The site on this DUF86 domain-containing protein posed a mixed chemical problem. Its helices and loops presented hydrophobic side chains among acidic and basic ones, so a binder had to cover an oily surface without leaving nearby charges buried and unpaired.

Target sequence: MSRDLERLLDSLDQMRELALEVDGFLEGITADRFRRDRLTQRAVGMNLVLLGETVSEILKRFPDFAADHPDIAWRELLDLRHHIVAEFATIDPAALWTAATRTIPQLLSQLSMLRQIRAQGE

Starting design, a helical minibinder of 67 residues: DADDLEEELSKLFKKAAKLARQLFKLRKKMEKGPTDELKKEFKELEKEYDKVADKYGEVKKELKAKN

A model of the two together, with the target as the first chain:
């Protein structure tokens, strides 16, 4: 297996793990509780920044792969990172909630489909 | 230089993320059974998180001044 392929697969695995952690943070948490829960907002925000850092690396090192998978919200994830880094985990809780409850499950679905295709022989 | 500062920002962010996860877990533990020991540990980790956040802000300022 080439070093580049191994790095890409590691980056995709890291994206998946960070996204799964976000799901875990929100287990049993309503939108109303999240809005008032700065500790959970902080944990979610930090994972979104780390996720955006991984996205930035993929866009830099593997632009053809990113172009081949437009269903993954590369730009949205990168933009969230820039926003959160600029404010250091201080962004609108509604934006964090939307990312964590819509963008993250969509990402996990897309990463799961990618994994199934590879397991079938590709 | 700028490359060194970027690496330090990455390390500080990873440390902050680890602390945030630890604080989240401690709060879940305290919801099940609060103790004075857990409250003290939580306060200590909150202080550490704040130190890392302050350092992150300082390094980010320094990096921006170089760019």
């Amino acid at each position: 297996m080439s070093r580049d392929l191994e790095r890409l697969l590691d980056s995709l695995d890291q994206m998946r793990e960070l996204a799964l952690e976000v799901d875990g943070f929100l287990e049993g948490i309503t939108a109303d509780r999240f809005r008032r829960d700065r500790l959970t907002q902080r944990a979610v925000g930090m994972n979104l920044v780390l996720l955006g850092e991984t996205v930035s690396e993929i866009l830099k090192r593997f632009p053809d792969f990113a172009a081949d998978h437009p269903d993954i919200a590369w730009r949205e994830l990168l933009d969230l990172r820039h926003h959160i880094v600029a404010e250091f985990a201080t962004i609108d809780p509604a934006a964090l909630w939307t990312a964590a409850t819509r963008t993250i499950p969509q990402l996990l679905s897309q990463l799961s489909m990618l994994r199934q295709i590879r397991a079938q022989g590709e | 230089d700028a490359d060194d500062l970027e690496e330090e920002l990455s390390k500080l962010f990873k440390k902050a993320a680890k602390l945030a996860r630890q604080l989240f877990k401690l709060r879940k533990k305290m919801e099940k059974g609060p103790t004075d020991e857990l409250k003290k540990e939580f306060k200590e980790l909150e202080k550490e998180y704040d130190k890392v956040a302050d350092k992150y802000g300082e390094v980010k300022k320094e990096l921006k001044a170089k760019n």

All structures and binding outcomes described here were predicted by computation, and none was measured. Each trial applied one or two swaps to the parent sequence, meaning the best design up to that point.

## Trial 1: A20G and D36P

Binder A20, in the first helix, rested against target R42, while binder D36, in the second, had no stable contact. The predicted effect of the two swaps was negative, and no reliable complex was modelled. Glycine and proline both tend to destabilize helices, so either could have been responsible.

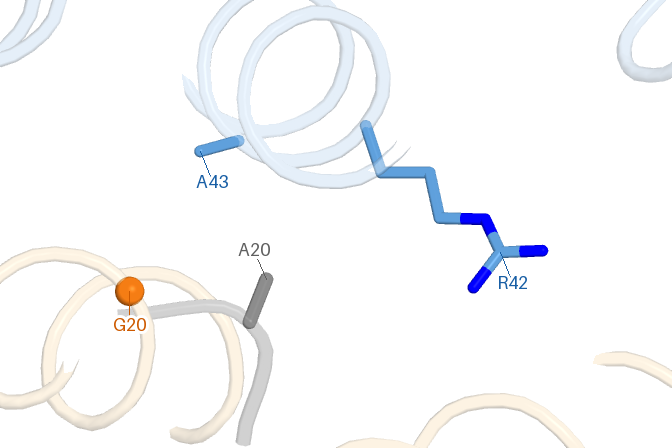
A20G beside target R42 and A43, with the old side chain in gray, the new one in orange and target residues in blue. These views use one predicted model apiece and draw its polar contacts as dashes; the description keeps to bonds found in a majority of the models.

## Trial 2: K14E and F42N

Binder K14 grazed target L50, and binder F42 lay against target L39. Together the swaps had a negative predicted effect, leaving the binder's placement uncertain. Reversing a charge or replacing a hydrophobic ring with a polar amide may have been costly, but the two were not separated.

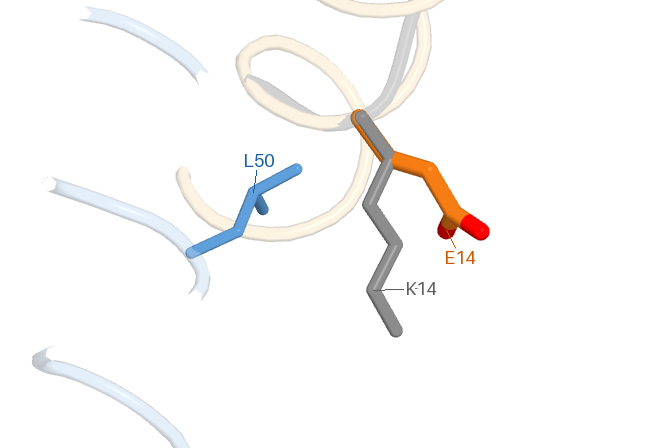
K14E near target L50, with the variant superimposed on the earlier design's pose.

## Trial 3: K28R

Binder K28, in the first helix, had no consistent partner on the target. With arginine there, the predicted effect was neutral, and the swap was not kept. R28 formed a hydrogen bond to the backbone of target G24, and binder R21 gained one to target N47, but these brought no evident benefit in this parent sequence.

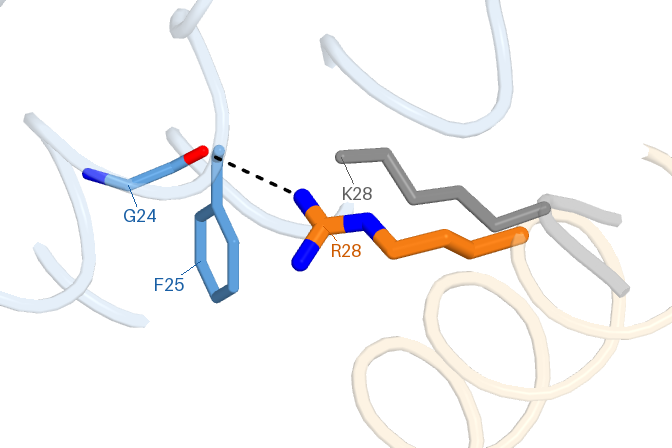
K28R with target G24 and F25.

## Trial 4: A20G

The swap at binder A20, which contacted target R42, was now made alone. Its predicted effect was negative, with no dependable binding arrangement. Glycine was therefore harmful without the accompanying proline, probably because it removed a packing methyl group and loosened the helix at the interface.

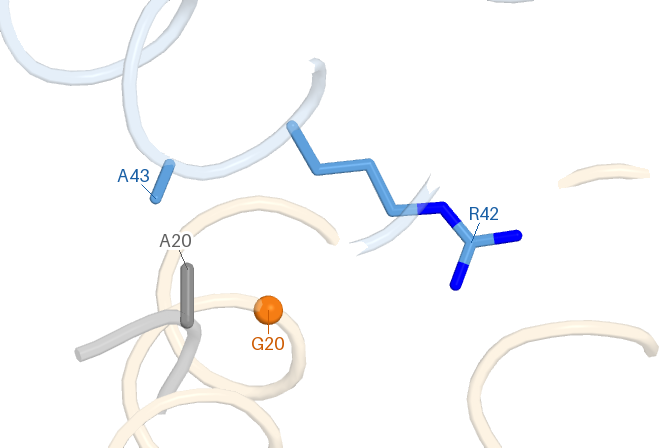
A20G next to target R42 and A43.

## Trial 5: Y49H

Binder Y49 reached from the second helix to target R42. Histidine gave a negative predicted effect, and the binder could not be placed with confidence. The smaller, more polar ring may have been a poor substitute for the broad packing surface of tyrosine.

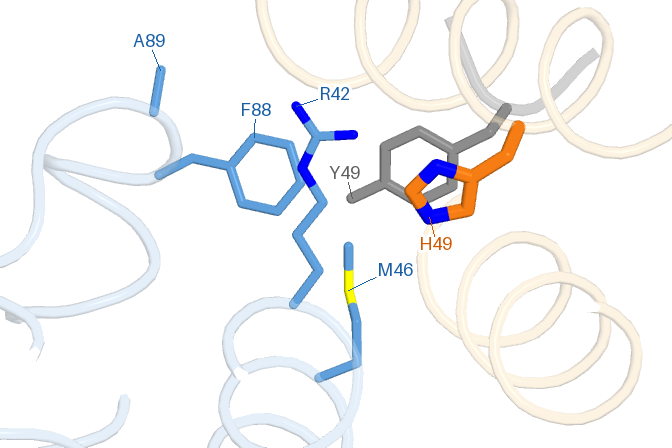
Y49H among target R42, M46, F88 and A89.

## Trial 6: F24I and A53L

Binder F24 sat against target F25, L39 and T40, and binder A53 touched target F88. The predicted effect was strongly positive, and this variant became the parent sequence.

I24 retained target F25 and L39, whereas L53 only brushed target R42 and M46. Elsewhere, binder F13 and K14 gained packing with target L50, and binder A16 with target M46. Binder R27 and F42 lost target L39, and binder Y49 lost target R42. These scattered changes suggested that the binder had settled into a better overall fit, though neither swap could be credited alone.

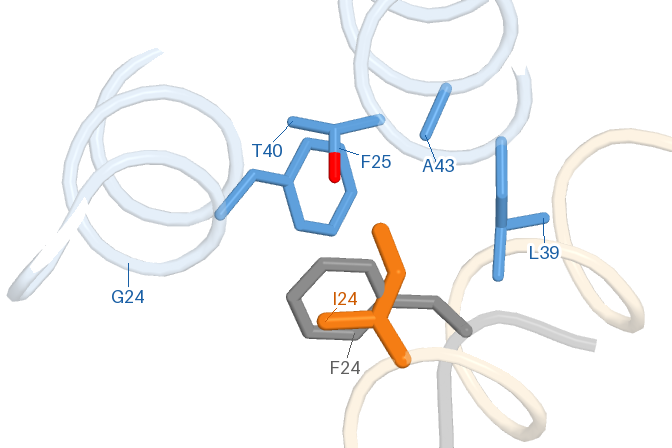
F24I with target G24, F25, L39, T40 and A43.

## Trial 7: I24S and K60H

Binder I24 covered target F25 and L39, while binder K60 donated a hydrogen bond to the backbone of target V85. A strongly negative predicted effect followed, and no convincing complex emerged. Serine was probably too small and polar for the hydrophobic patch, and histidine may have lacked the reach of lysine. Their separate costs were unknown.

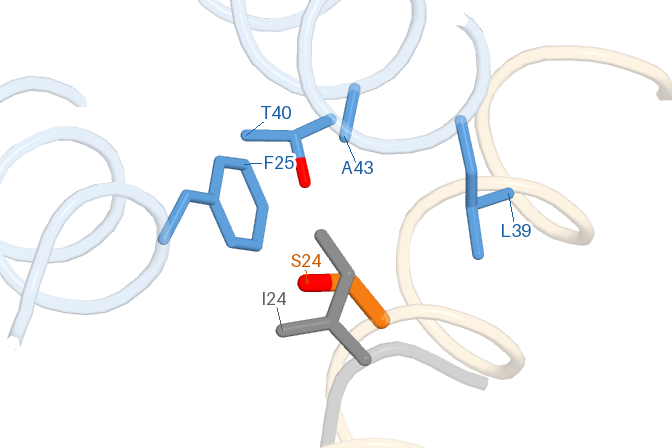
I24S facing target F25, L39, T40 and A43.

## Trial 8: Y56F

In this parent sequence, binder Y56 in the second helix made no lasting target contact. Removing its hydroxyl had a strongly negative predicted effect. F56 packed against target F88, binder L53 met target R42, and binder R21 and K28 gained hydrogen bonds. However, binder F13 lost target L50 and binder Y49 lost target M46. The new ring contact may have come at the expense of the wider fit, although the contacts did not clearly explain so large a decline.

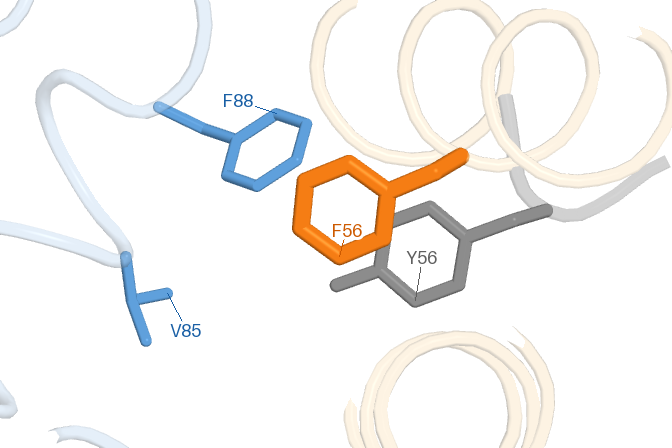
Y56F near target V85 and F88.

## Trial 9: K28G

Binder K28 now formed a hydrogen bond to the backbone of target E27, in a loop. For glycine, the predicted effect was strongly negative, with no well-defined placement on the target. Loss of that bond and greater helix flexibility were both plausible causes.

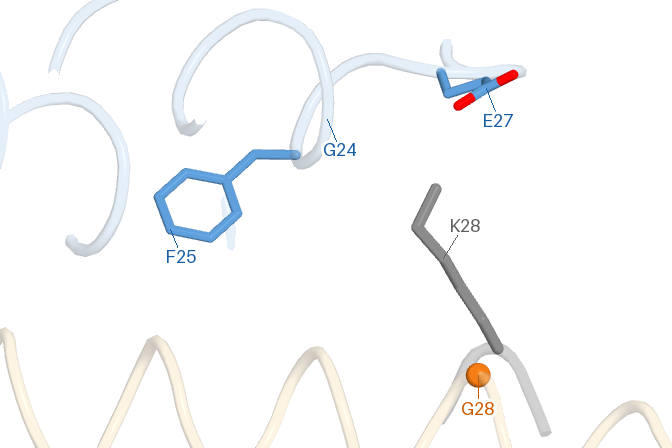
K28G alongside target G24, F25 and E27.

## Trial 10: F13R and K60A

Binder F13, in the first helix, lay on target M46, V49 and L50, and binder K60 bonded to the backbone of target V85. The pair was negative in predicted effect.

R13 kept those hydrophobic neighbors and formed a salt bridge with target E53, but also approached the positively charged target R81. A60 made no stable contact, and binder K14 and A17 lost packing. Charge repulsion or the missing backbone bond may have outweighed the new salt bridge.

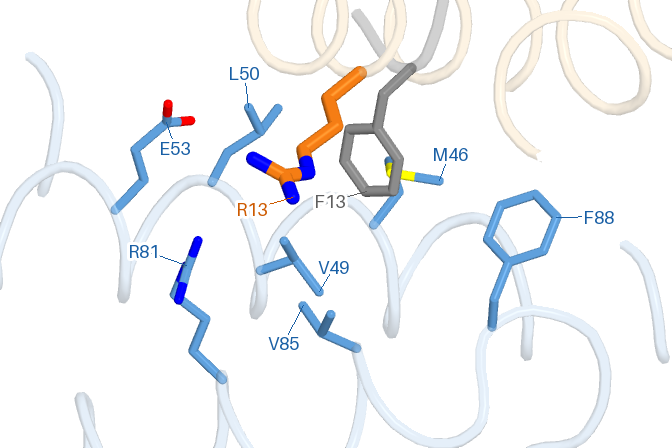
F13R amid target M46, V49, L50, E53, R81, V85 and F88.

## Trial 11: F13I and E31D

Binder F13 contacted target M46, V49 and L50, while binder E31 formed a salt bridge with target R33. Here the predicted effect was strongly negative. I13 held target M46 and L50 but lost V49, and D31 scarcely reached target R33. Binder A17 and Y49 also lost target M46. Each swap preserved general chemical character while shortening the side chain, suggesting that reach or shape mattered at one or both positions.

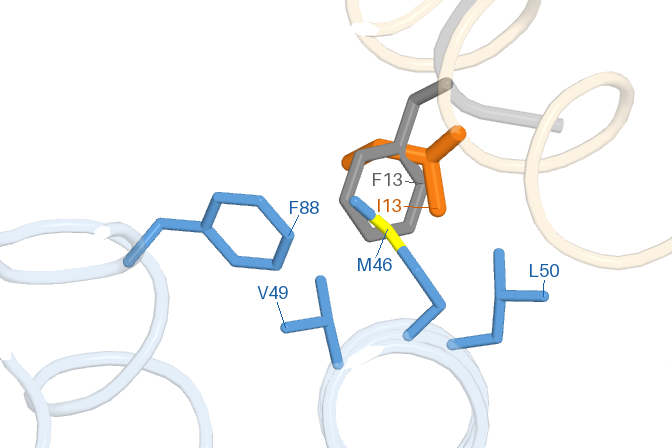
F13I with target M46, V49, L50 and F88.

## Trial 12: R27K

Binder R27 made a salt bridge with target D37 and a hydrogen bond to target T40, close to the like charge of target R33. Lysine produced a strongly negative predicted effect. K27 kept the salt bridge and the unfavorable neighbor but lost the hydrogen bond, and new packing by binder F42 and L53 did not compensate. The branched guanidinium group of arginine, with its several donors, probably suited this polar cluster better than a single amine.

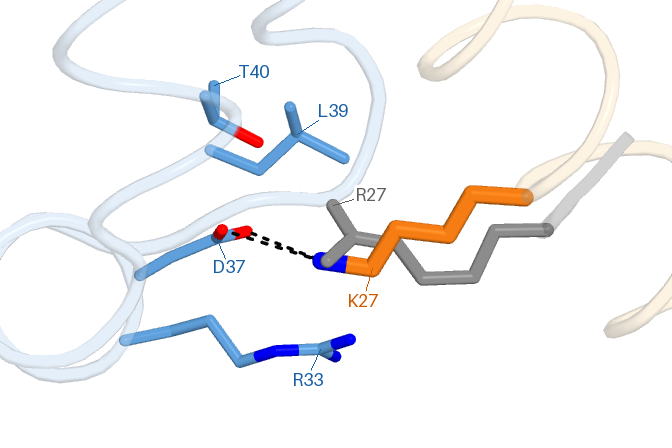
R27K beside target R33, D37, L39 and T40.

## Trial 13: Y56L

Binder Y56 still lacked a consistent target partner. The predicted effect of leucine was positive, and the swap entered the parent sequence.

L56 made no stable target contact either. However, binder S10 gained a hydrogen bond to target E53, binder L53 reached target F88, and binder F13 gained target V85 while losing L50. Binder A17 lost target M46, and binder K28 lost its backbone bond. The benefit was probably indirect: unlike either aromatic residue, leucine may have let its neighbors settle more favorably.

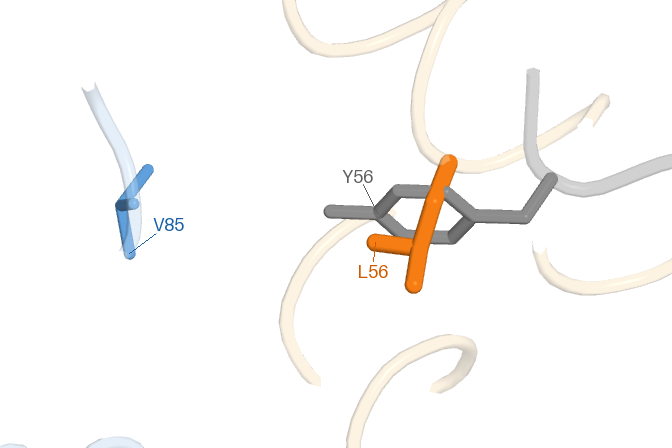
Y56L near target V85.

## Trial 14: F13L and E31Y

Binder F13 now nestled among target M46, V49, V85 and F88, and binder E31 paired with target R33. These swaps had a strongly negative predicted effect. L13 retained only target V49, and Y31 found no regular partner. Leucine apparently could not span the hydrophobic patch, although the lost salt bridge may also have contributed.

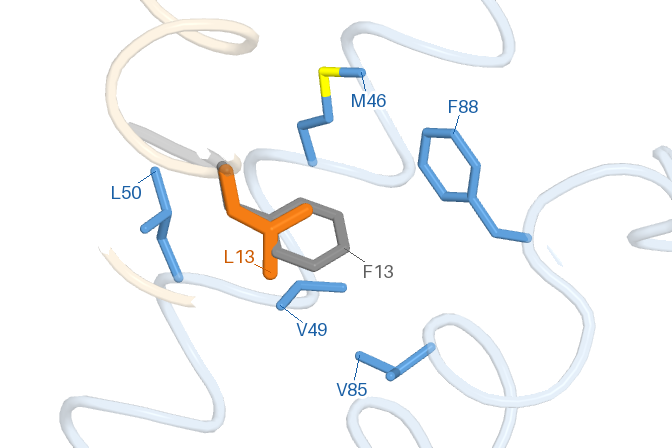
F13L among target M46, V49, L50, V85 and F88.

## Trial 15: F13A

This swap alone removed the binder ring that touched target M46, V49, V85 and F88. The predicted effect was negative. A13 contacted only target L50. Binder L9 picked up target V85, and binder L56 met target M46 as binder Y49 lost it. The result supported a role for the ring itself, with nearby leucines perhaps partly making up for its absence.

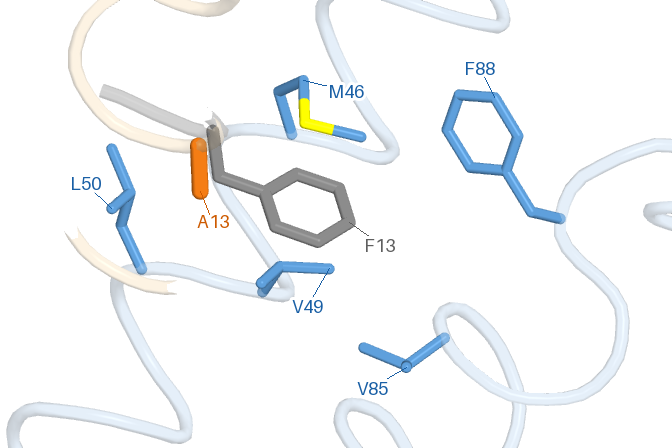
F13A with target M46, V49, L50, V85 and F88.

## Trial 16: K28R

Binder K28 by now only skimmed target G24 and E27. Arginine had a positive predicted effect and was carried forward. R28 formed hydrogen bonds to the backbone of target G24, F25 and E27, where a helix gave way to a loop. Carbonyls exposed at a helix end are good partners for arginine. The same swap had been neutral in trial 3, so the intervening swaps had probably positioned it to engage them more fully.

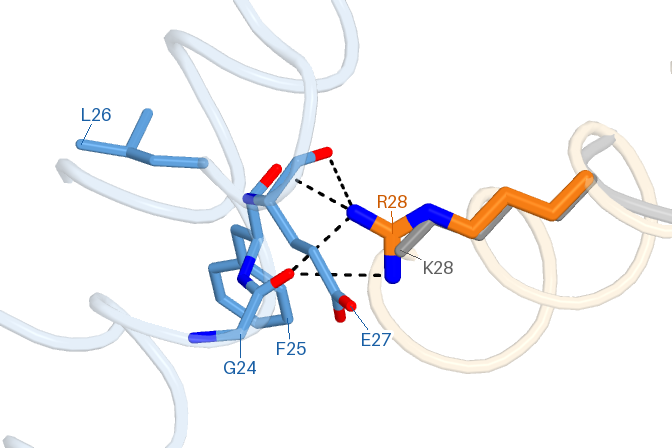
K28R beside target G24, F25, L26 and E27.

## Trial 17: R21K and E31F

Binder R21 lay against target E21 and F25 and formed a salt bridge with that glutamate, while binder E31 paired with target R33. The predicted effect was neutral, so the parent sequence was retained. K21 reproduced the contacts of arginine, whereas F31 had no lasting contact. The salt bridge to target R33 thus appeared dispensable, unless a gain from lysine masked its loss.

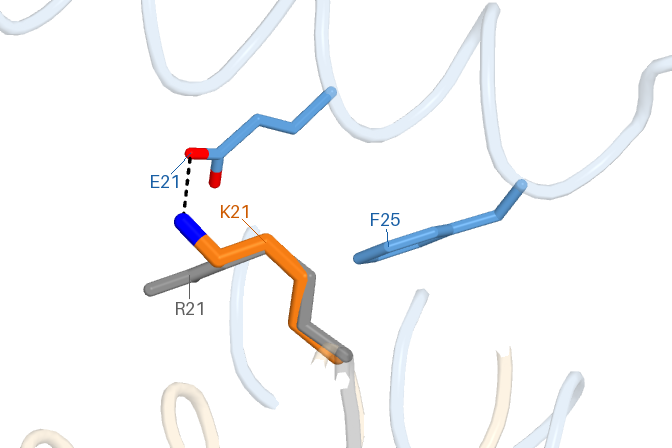
R21K with target E21 and F25.

## The resulting design and the target's preferences

The best design came from trial 16 and carried F24I, K28R, A53L and Y56L. Relative to the start, their combined predicted effect was strongly positive, and the interface was modelled with confidence.

Final sequence: DADDLEEELSKLFKKAAKLARQLIKLRRKMEKGPTDELKKEFKELEKEYDKVLDKLGEVKKELKAKN

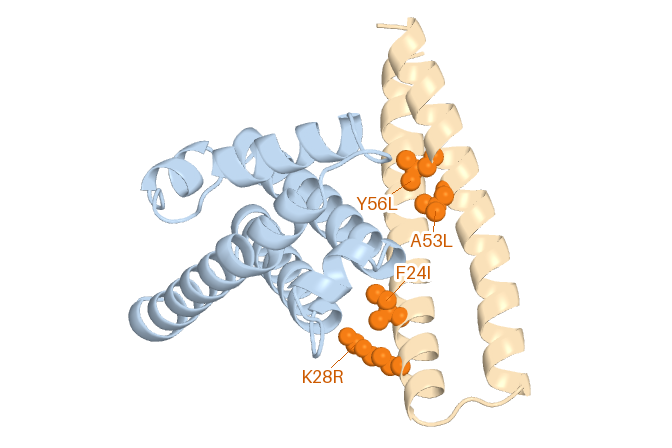
The whole final complex, with the target in pale blue, the binder in pale orange and side chains that differ from the start as orange spheres.

The predictions favored a first helix that combined hydrophobic packing with long hydrogen-bond donors. Phenylalanine at binder position 13 spanned target M46, V49, V85 and F88, alanine at 20 fitted against target A43, and isoleucine at 24, introduced together with leucine at 53, covered target F25 and L39. Arginine was preferred to lysine at binder position 27, beside target D37, and in the later design at 28, facing the target backbone. Either basic residue appeared acceptable at binder position 21, opposite target E21.

On the second helix, the favored design had tyrosine at 49 against target L39 and M46, leucine at 53 against target R42 and F88, and leucine rather than an aromatic residue at 56. Binder K60 reached the backbone of target A86, although its contribution was never isolated.

The predictions disfavored glycine at binder positions 20 and 28, histidine at 49, and every variant that replaced F13 or made position 24 polar. An added contact was not enough to improve predicted binding, and appeared to help only when the rest of the interface still fitted.